Researcher: Which surface does the binder cover? The target is a RelE/ParE family toxin from Paenibacillaceae.

Target sequence: MDWTYSSTKKMQRLLKGLNKRAPSVYAEILNRQQRIVADPDQGYSLSGDLREFRSYDFKHQGIAIRICYVCNERDAHIVFVYCGTRENFYKDVKNYLFH

Starting minibinder: MTRKELLKKYKKRLEEAYKKNDKEAILEIVEELMENIGFGPDEFKRYYRELKSATSPGFFKVVVLMVIEVLEEQIDELEGSSEEDEEEEEEEEE

This is the structural model for those sequences.
């Protein structure tokens, strides 16, 4: 199944900021997004209020990074919602989505 | 009413409907955007389809946020026509 994807403006702004502050992290996140698009089952389902969302976790140069996304399987479309470090990631995603 | 003012009204209506989780209002607003604004028909048509086909409430909410964000971008572009583009693009809080 060929997945298409898009990103929230929040995700785009986060990536733009990473490109300025930490370009190697930015480049790796782009690479990992392509892996997710090729196989979205690689991420795991979050819990509680975010149970419909998935997280793809990896380490890059000792930094734990998480990418939050959601899939519409009917249309084979992925939306990248948020990315960040492990600390407060769950809380930050909830604040973005529910406030 | 100017186009900017109209977009701001749609954004406010959509934000209020989003906070209330009012799916009927959201679909009505996006349908109005698709039919009445006349810009980006493919983009709003796609969002409307995605809202109607959403397999989960979470996906639905994310698509609504994406519509709100598109409206913000269009408003910023209209405001930026007076030389404000660089400030809004460079707004980094770090």

Modeller: It covers a patch of strands and the neighbouring helices and loops, mostly using its third and fourth helices. All structures and outcomes here are model predictions, so experiments might show something different.

Researcher: The first trial makes the binder substitutions P57K, G58V and M66L. What happens?

Modeller: They are predicted to be severely damaging, and no reliable complex emerges. Originally, binder P57 rests against target E52, G58 hydrogen-bonds to it through the backbone, and M66 meets target T8 and V79. Valine may crowd the close approach that glycine allows, but no substitution is isolated.

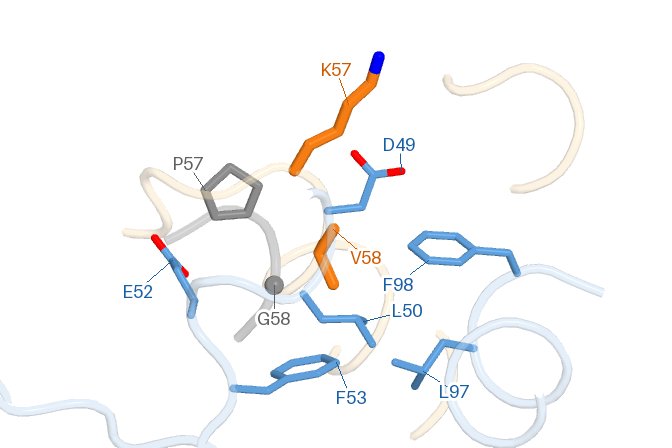
G58V and P57K near target E52 and F53, with old side chains gray, new ones orange and target residues blue. Each close-up shows one of several predicted models, with close polar atoms joined by dashes; the text follows the consensus of the predictions, so the two can differ.

Researcher: What about E50Y, in helix 3?

Modeller: It outperforms the start in silico and is carried forward. Glutamate only grazes the target, whereas tyrosine lies against target D75 and H77 and hydrogen-bonds to H77. Binder T55 also gains a backbone hydrogen bond to target N72. The ring probably adds useful surface while removing a negative charge near D75.

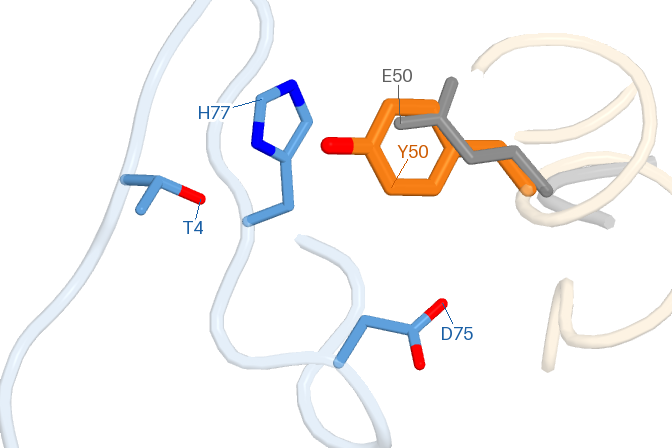
E50Y with target T4, D75 and H77.

Researcher: And adding T55H, K61F and E83D?

Modeller: That underperforms the best design so far in silico. In the binder's loop, histidine gains a hydrogen bond to target R74 but gives up threonine's bonds to N72. Binder S53 loses bonds too, and neither F61 nor D83 engages the target. Disturbing the network around target N72 is a plausible cost.

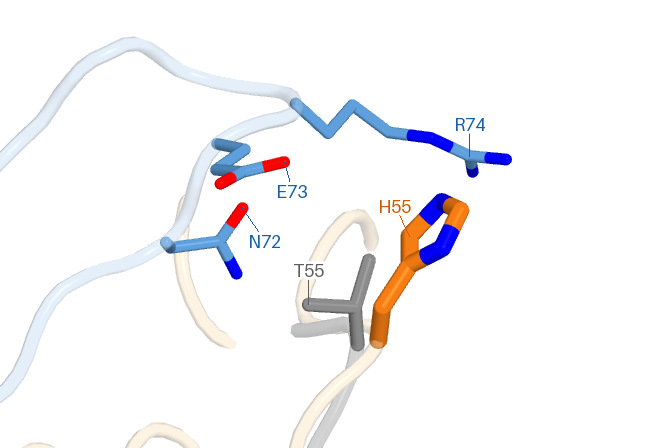
T55H with target N72 and R74.

Researcher: How do F59V, M66Q and E90D fare?

Modeller: Heavy damage is predicted. Binder F59, in helix 4, spreads across target V70, C71, N72, H77 and V79, while valine reaches only N72. Q66 hydrogen-bonds to target S6, and position 90 stays clear. Losing the ring's coverage probably matters, as may the lost bonds from binder S53 and T55 to target N72.

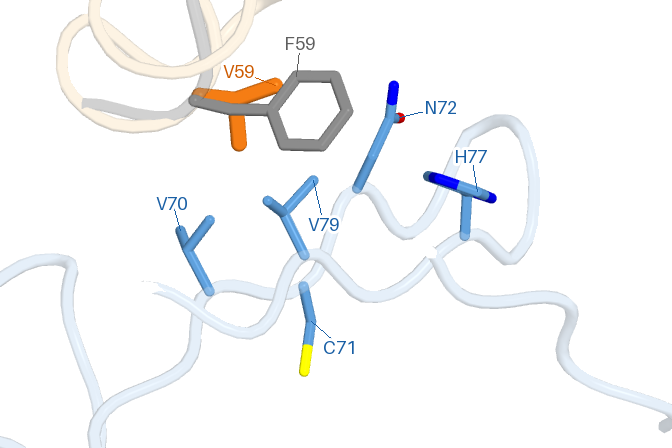
F59V with target V70, N72, H77 and V79.

Researcher: What about F59M with E73D and E93M?

Modeller: This also underperforms badly in silico. Methionine keeps the ring's partners except target H77, binder D73 retains the salt bridge to target K9, and position 93 remains unengaged. Binder T55 loses its bonds to target N72. A flexible chain may fit less well than a flat ring, but these contacts hardly explain so large a drop.

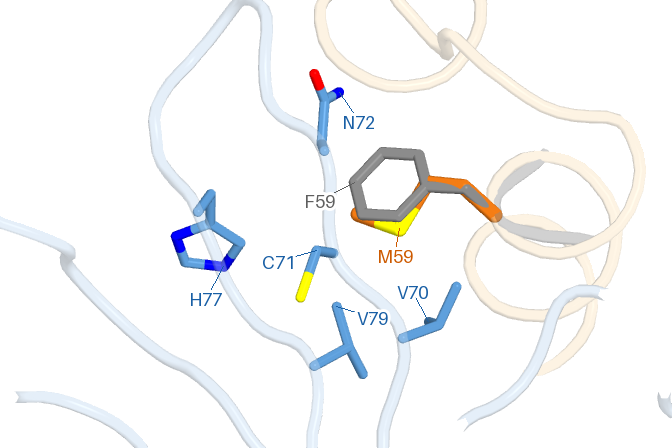
F59M with target V70, N72, H77 and V79.

Researcher: Next, K61R, V62A and M66Q in helix 4?

Modeller: The set is predicted to be advantageous, and all are kept. Lysine only brushes target F98, whereas arginine lies against it and hydrogen-bonds to the backbone of L97. Glutamine preserves methionine's contacts and adds hydrogen bonds to target S6 and the S7 backbone. Alanine gives up target F53, V70 and V81, keeping V79. The new polar bonds may outweigh that loss, though the credit is shared.

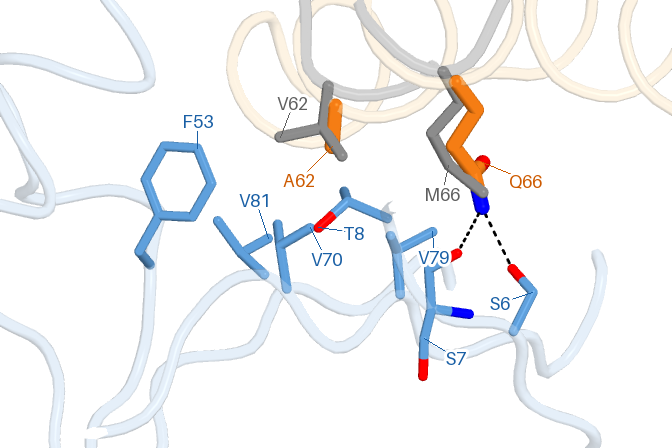
V62A and M66Q with target S6, S7, T8 and V79.

Researcher: What does S56T do alone?

Modeller: It is predicted to be tolerated, with essentially no change, and is not adopted. This loop serine skims target E52 and V70. Threonine's extra methyl brings closer contact with E52, apparently to little effect.

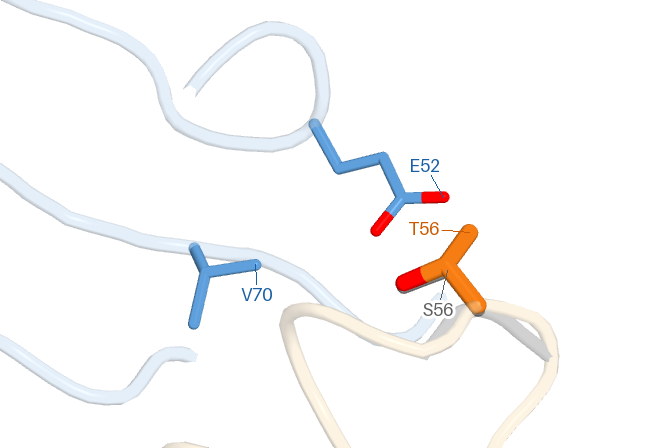
S56T with target E52 and V70.

Researcher: And L65Q, E69K and E73D?

Modeller: They underperform drastically in silico, leaving no trustworthy binding arrangement. Beforehand, binder L65 leans on target Y96, E69 hydrogen-bonds to Y96 and the K9 backbone, and E73 pairs with K9. Placing lysine beside that target lysine could be repulsive, and glutamine may suit the aromatic surface poorly.

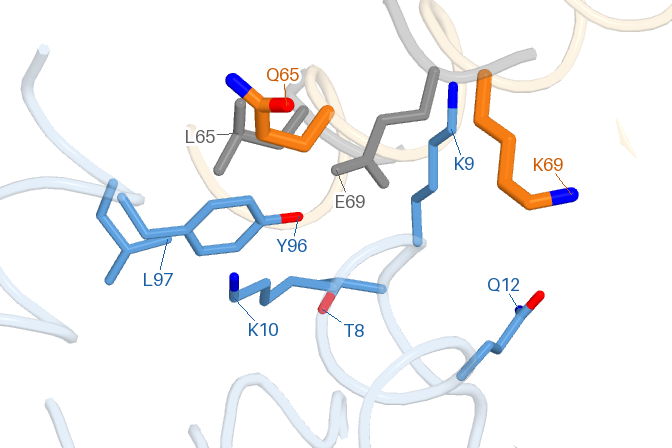
E69K and L65Q with target K9, Y96 and L97.

Researcher: How about Y50L, E92N and E94A?

Modeller: The prediction is that they are damaging. Leucine still touches target H77, but loses tyrosine's hydrogen bond and its contact with D75. In the binder's tail, A94 drops a salt bridge to target R21, while position 92 has no lasting partner. Either loss could contribute.

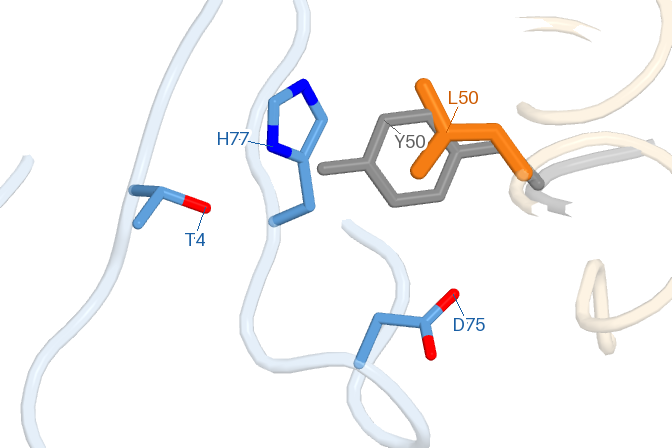
Y50L with target D75 and H77.

Researcher: What if S56T comes with L65I and E77K?

Modeller: That outperforms the best design so far in silico and replaces it. Isoleucine reaches target L97 as well as Y96, which leucine already touches. Binder T56 just skims target E52, K77 makes no lasting contact, and S53 loses a bond to target N72. Better hydrophobic fit at 65 is plausible, though a charge effect from E77K is possible too.

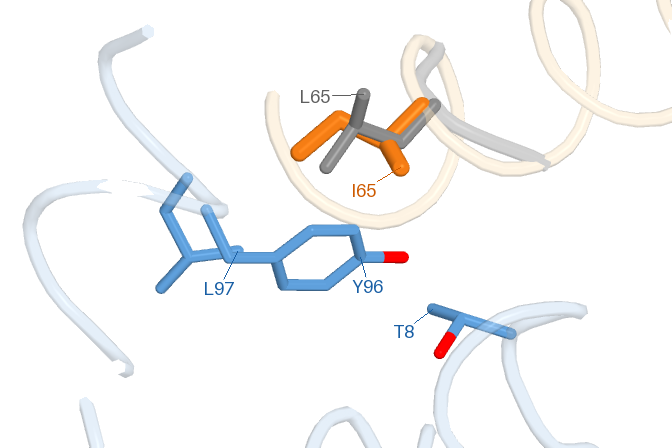
L65I with target Y96 and L97.

Researcher: And Y50R, A62L and E73L?

Modeller: These are predicted to be strongly damaging. Arginine keeps contact with target H77 but loses the hydrogen bond and D75, and L73 cannot form the salt bridge to target K9. L62 extends to target T8 and V81, yet binder P57 leaves target E52, so the added bulk may displace the helix.

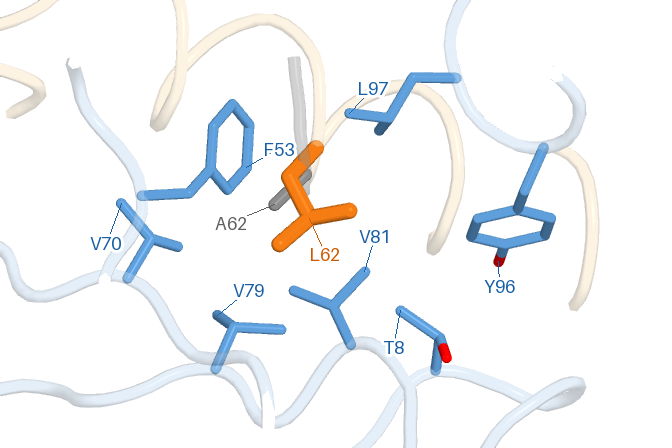
A62L with target T8, V79 and V81.

Researcher: What comes of T56I, F59L and E91Q?

Modeller: The design underperforms sharply in silico, with no dependable placement on the target. Binder T56 and E91 only graze target E52 and R13 respectively, so removing the broad contact of the F59 ring is the likeliest cause.

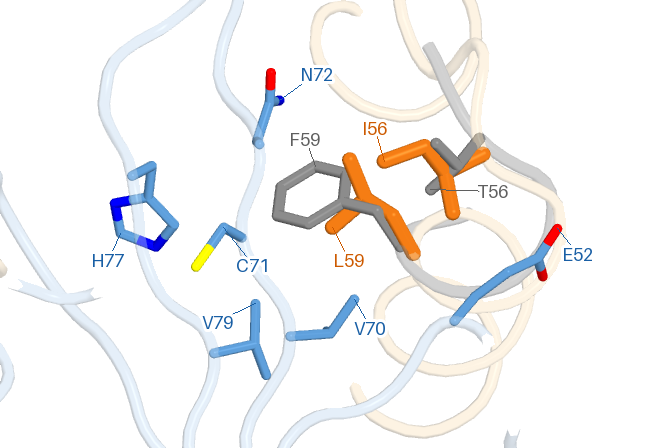
F59L and T56I with target E52, V70, N72 and V79.

Researcher: What about Q66I, E69V and E94W?

Modeller: Severe damage is predicted, again without a credible complex. Isoleucine and valine cannot make the side-chain hydrogen bonds that binder Q66 and E69 form with target S6, S7, K9 and Y96. Binder E94 only brushes target K10, and tryptophan's contribution is unclear.

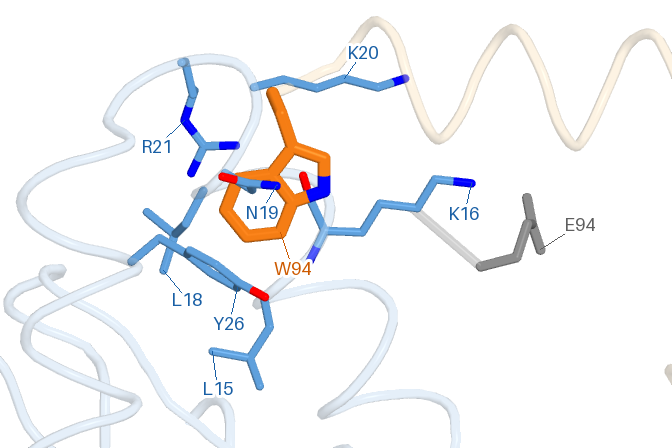
E94W near target K20 and R21, with the variant laid onto the earlier design's pose.

Researcher: And R49H, Y50N and V63M?

Modeller: In silico, they underperform. Histidine replaces arginine's salt bridge to target D75 with a hydrogen bond and close contact. Asparagine scarcely reaches target D75 and H77, while position 63 stays marginal beside V79. Binder Y18, T55 and Q66 also lose contacts, suggesting effects beyond helix 3.

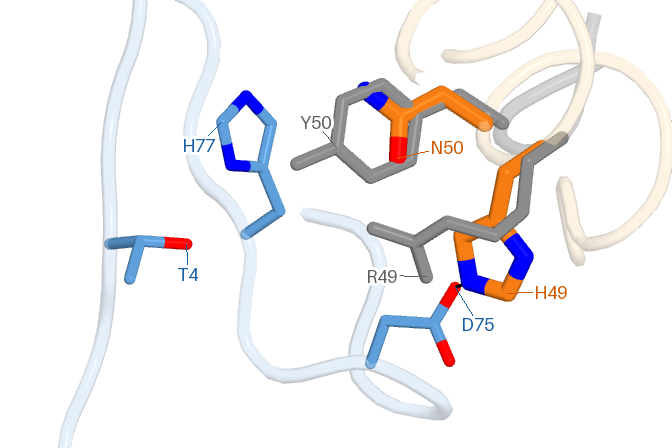
Y50N and R49H with target D75 and H77.

Researcher: How does E88D do?

Modeller: It is tolerated in the prediction, with no clear gain, and is left out. Neither acid in this tail position holds a contact with the target.

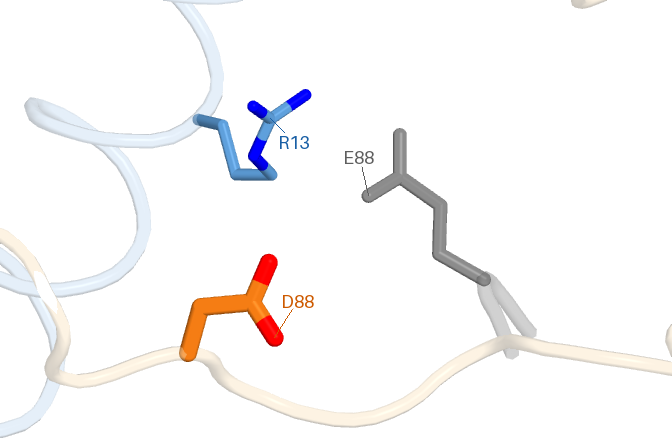
E88D near target R13, with the old binder laid onto the new pose.

Researcher: And S53N, A54N and T55V?

Modeller: They are predicted to be damaging, and the binder shifts. N53 keeps a backbone bond to target R74 but loses serine's bonds to N72 and D75. Position 54 stays peripheral. Valine resembles threonine without the hydroxyl, and it loses hold of target N72 and R74, suggesting this turn needs small polar groups.

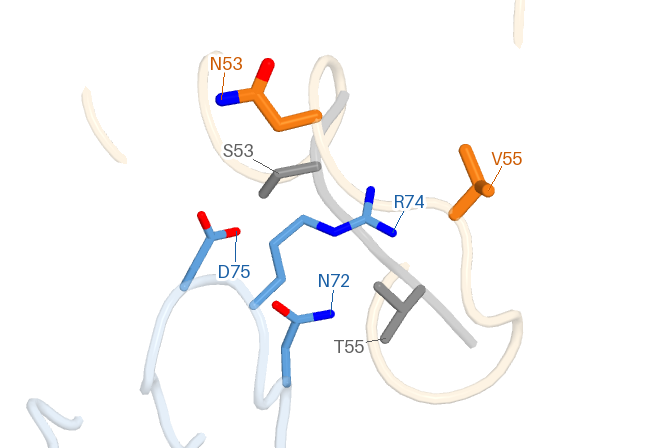
S53N and T55V with target N72, R74 and D75.

Researcher: Which design is best overall?

Modeller: The one carrying E50Y, S56T, K61R, V62A, L65I, M66Q and E77K. It far outperforms the start in silico, with a confidently predicted interface.

Final sequence: MTRKELLKKYKKRLEEAYKKNDKEAILEIVEELMENIGFGPDEFKRYYRYLKSATTPGFFRAVVIQVIEVLEEQIDKLEGSSEEDEEEEEEEEE

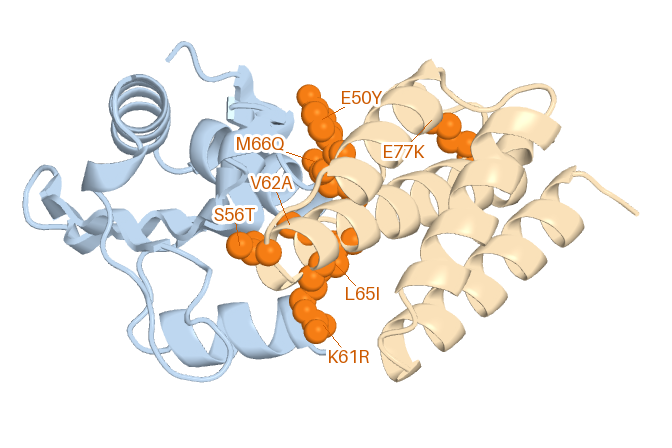
The final complex, with the target pale blue, the binder pale orange and side chains that differ from the start as orange spheres.

Researcher: So what does this target want from a binder?

Modeller: The predictions favor phenylalanine at binder position 59, over target V70 and V79, and tyrosine at 50 against target D75 and H77, the only substitution shown to help by itself. Around target N72, R74 and D75, they favor binder R49 for its charge and S53 and T55 for hydrogen bonding, with compact P57 and G58 beside target E52.

Further along helix 4, the favored pattern is arginine at 61 and isoleucine at 65 against the target's Y96, L97 and F98 patch, a small residue at 62, glutamine at 66 toward target S6 and S7, and glutamates at 69 and 73 by target K9.

They argue against replacing either aromatic ring, putting positive charge beside target K9, or trading hydrogen-bonding side chains for hydrophobic ones. Those cautions come from combined substitutions, so the blame on any one position remains an inference.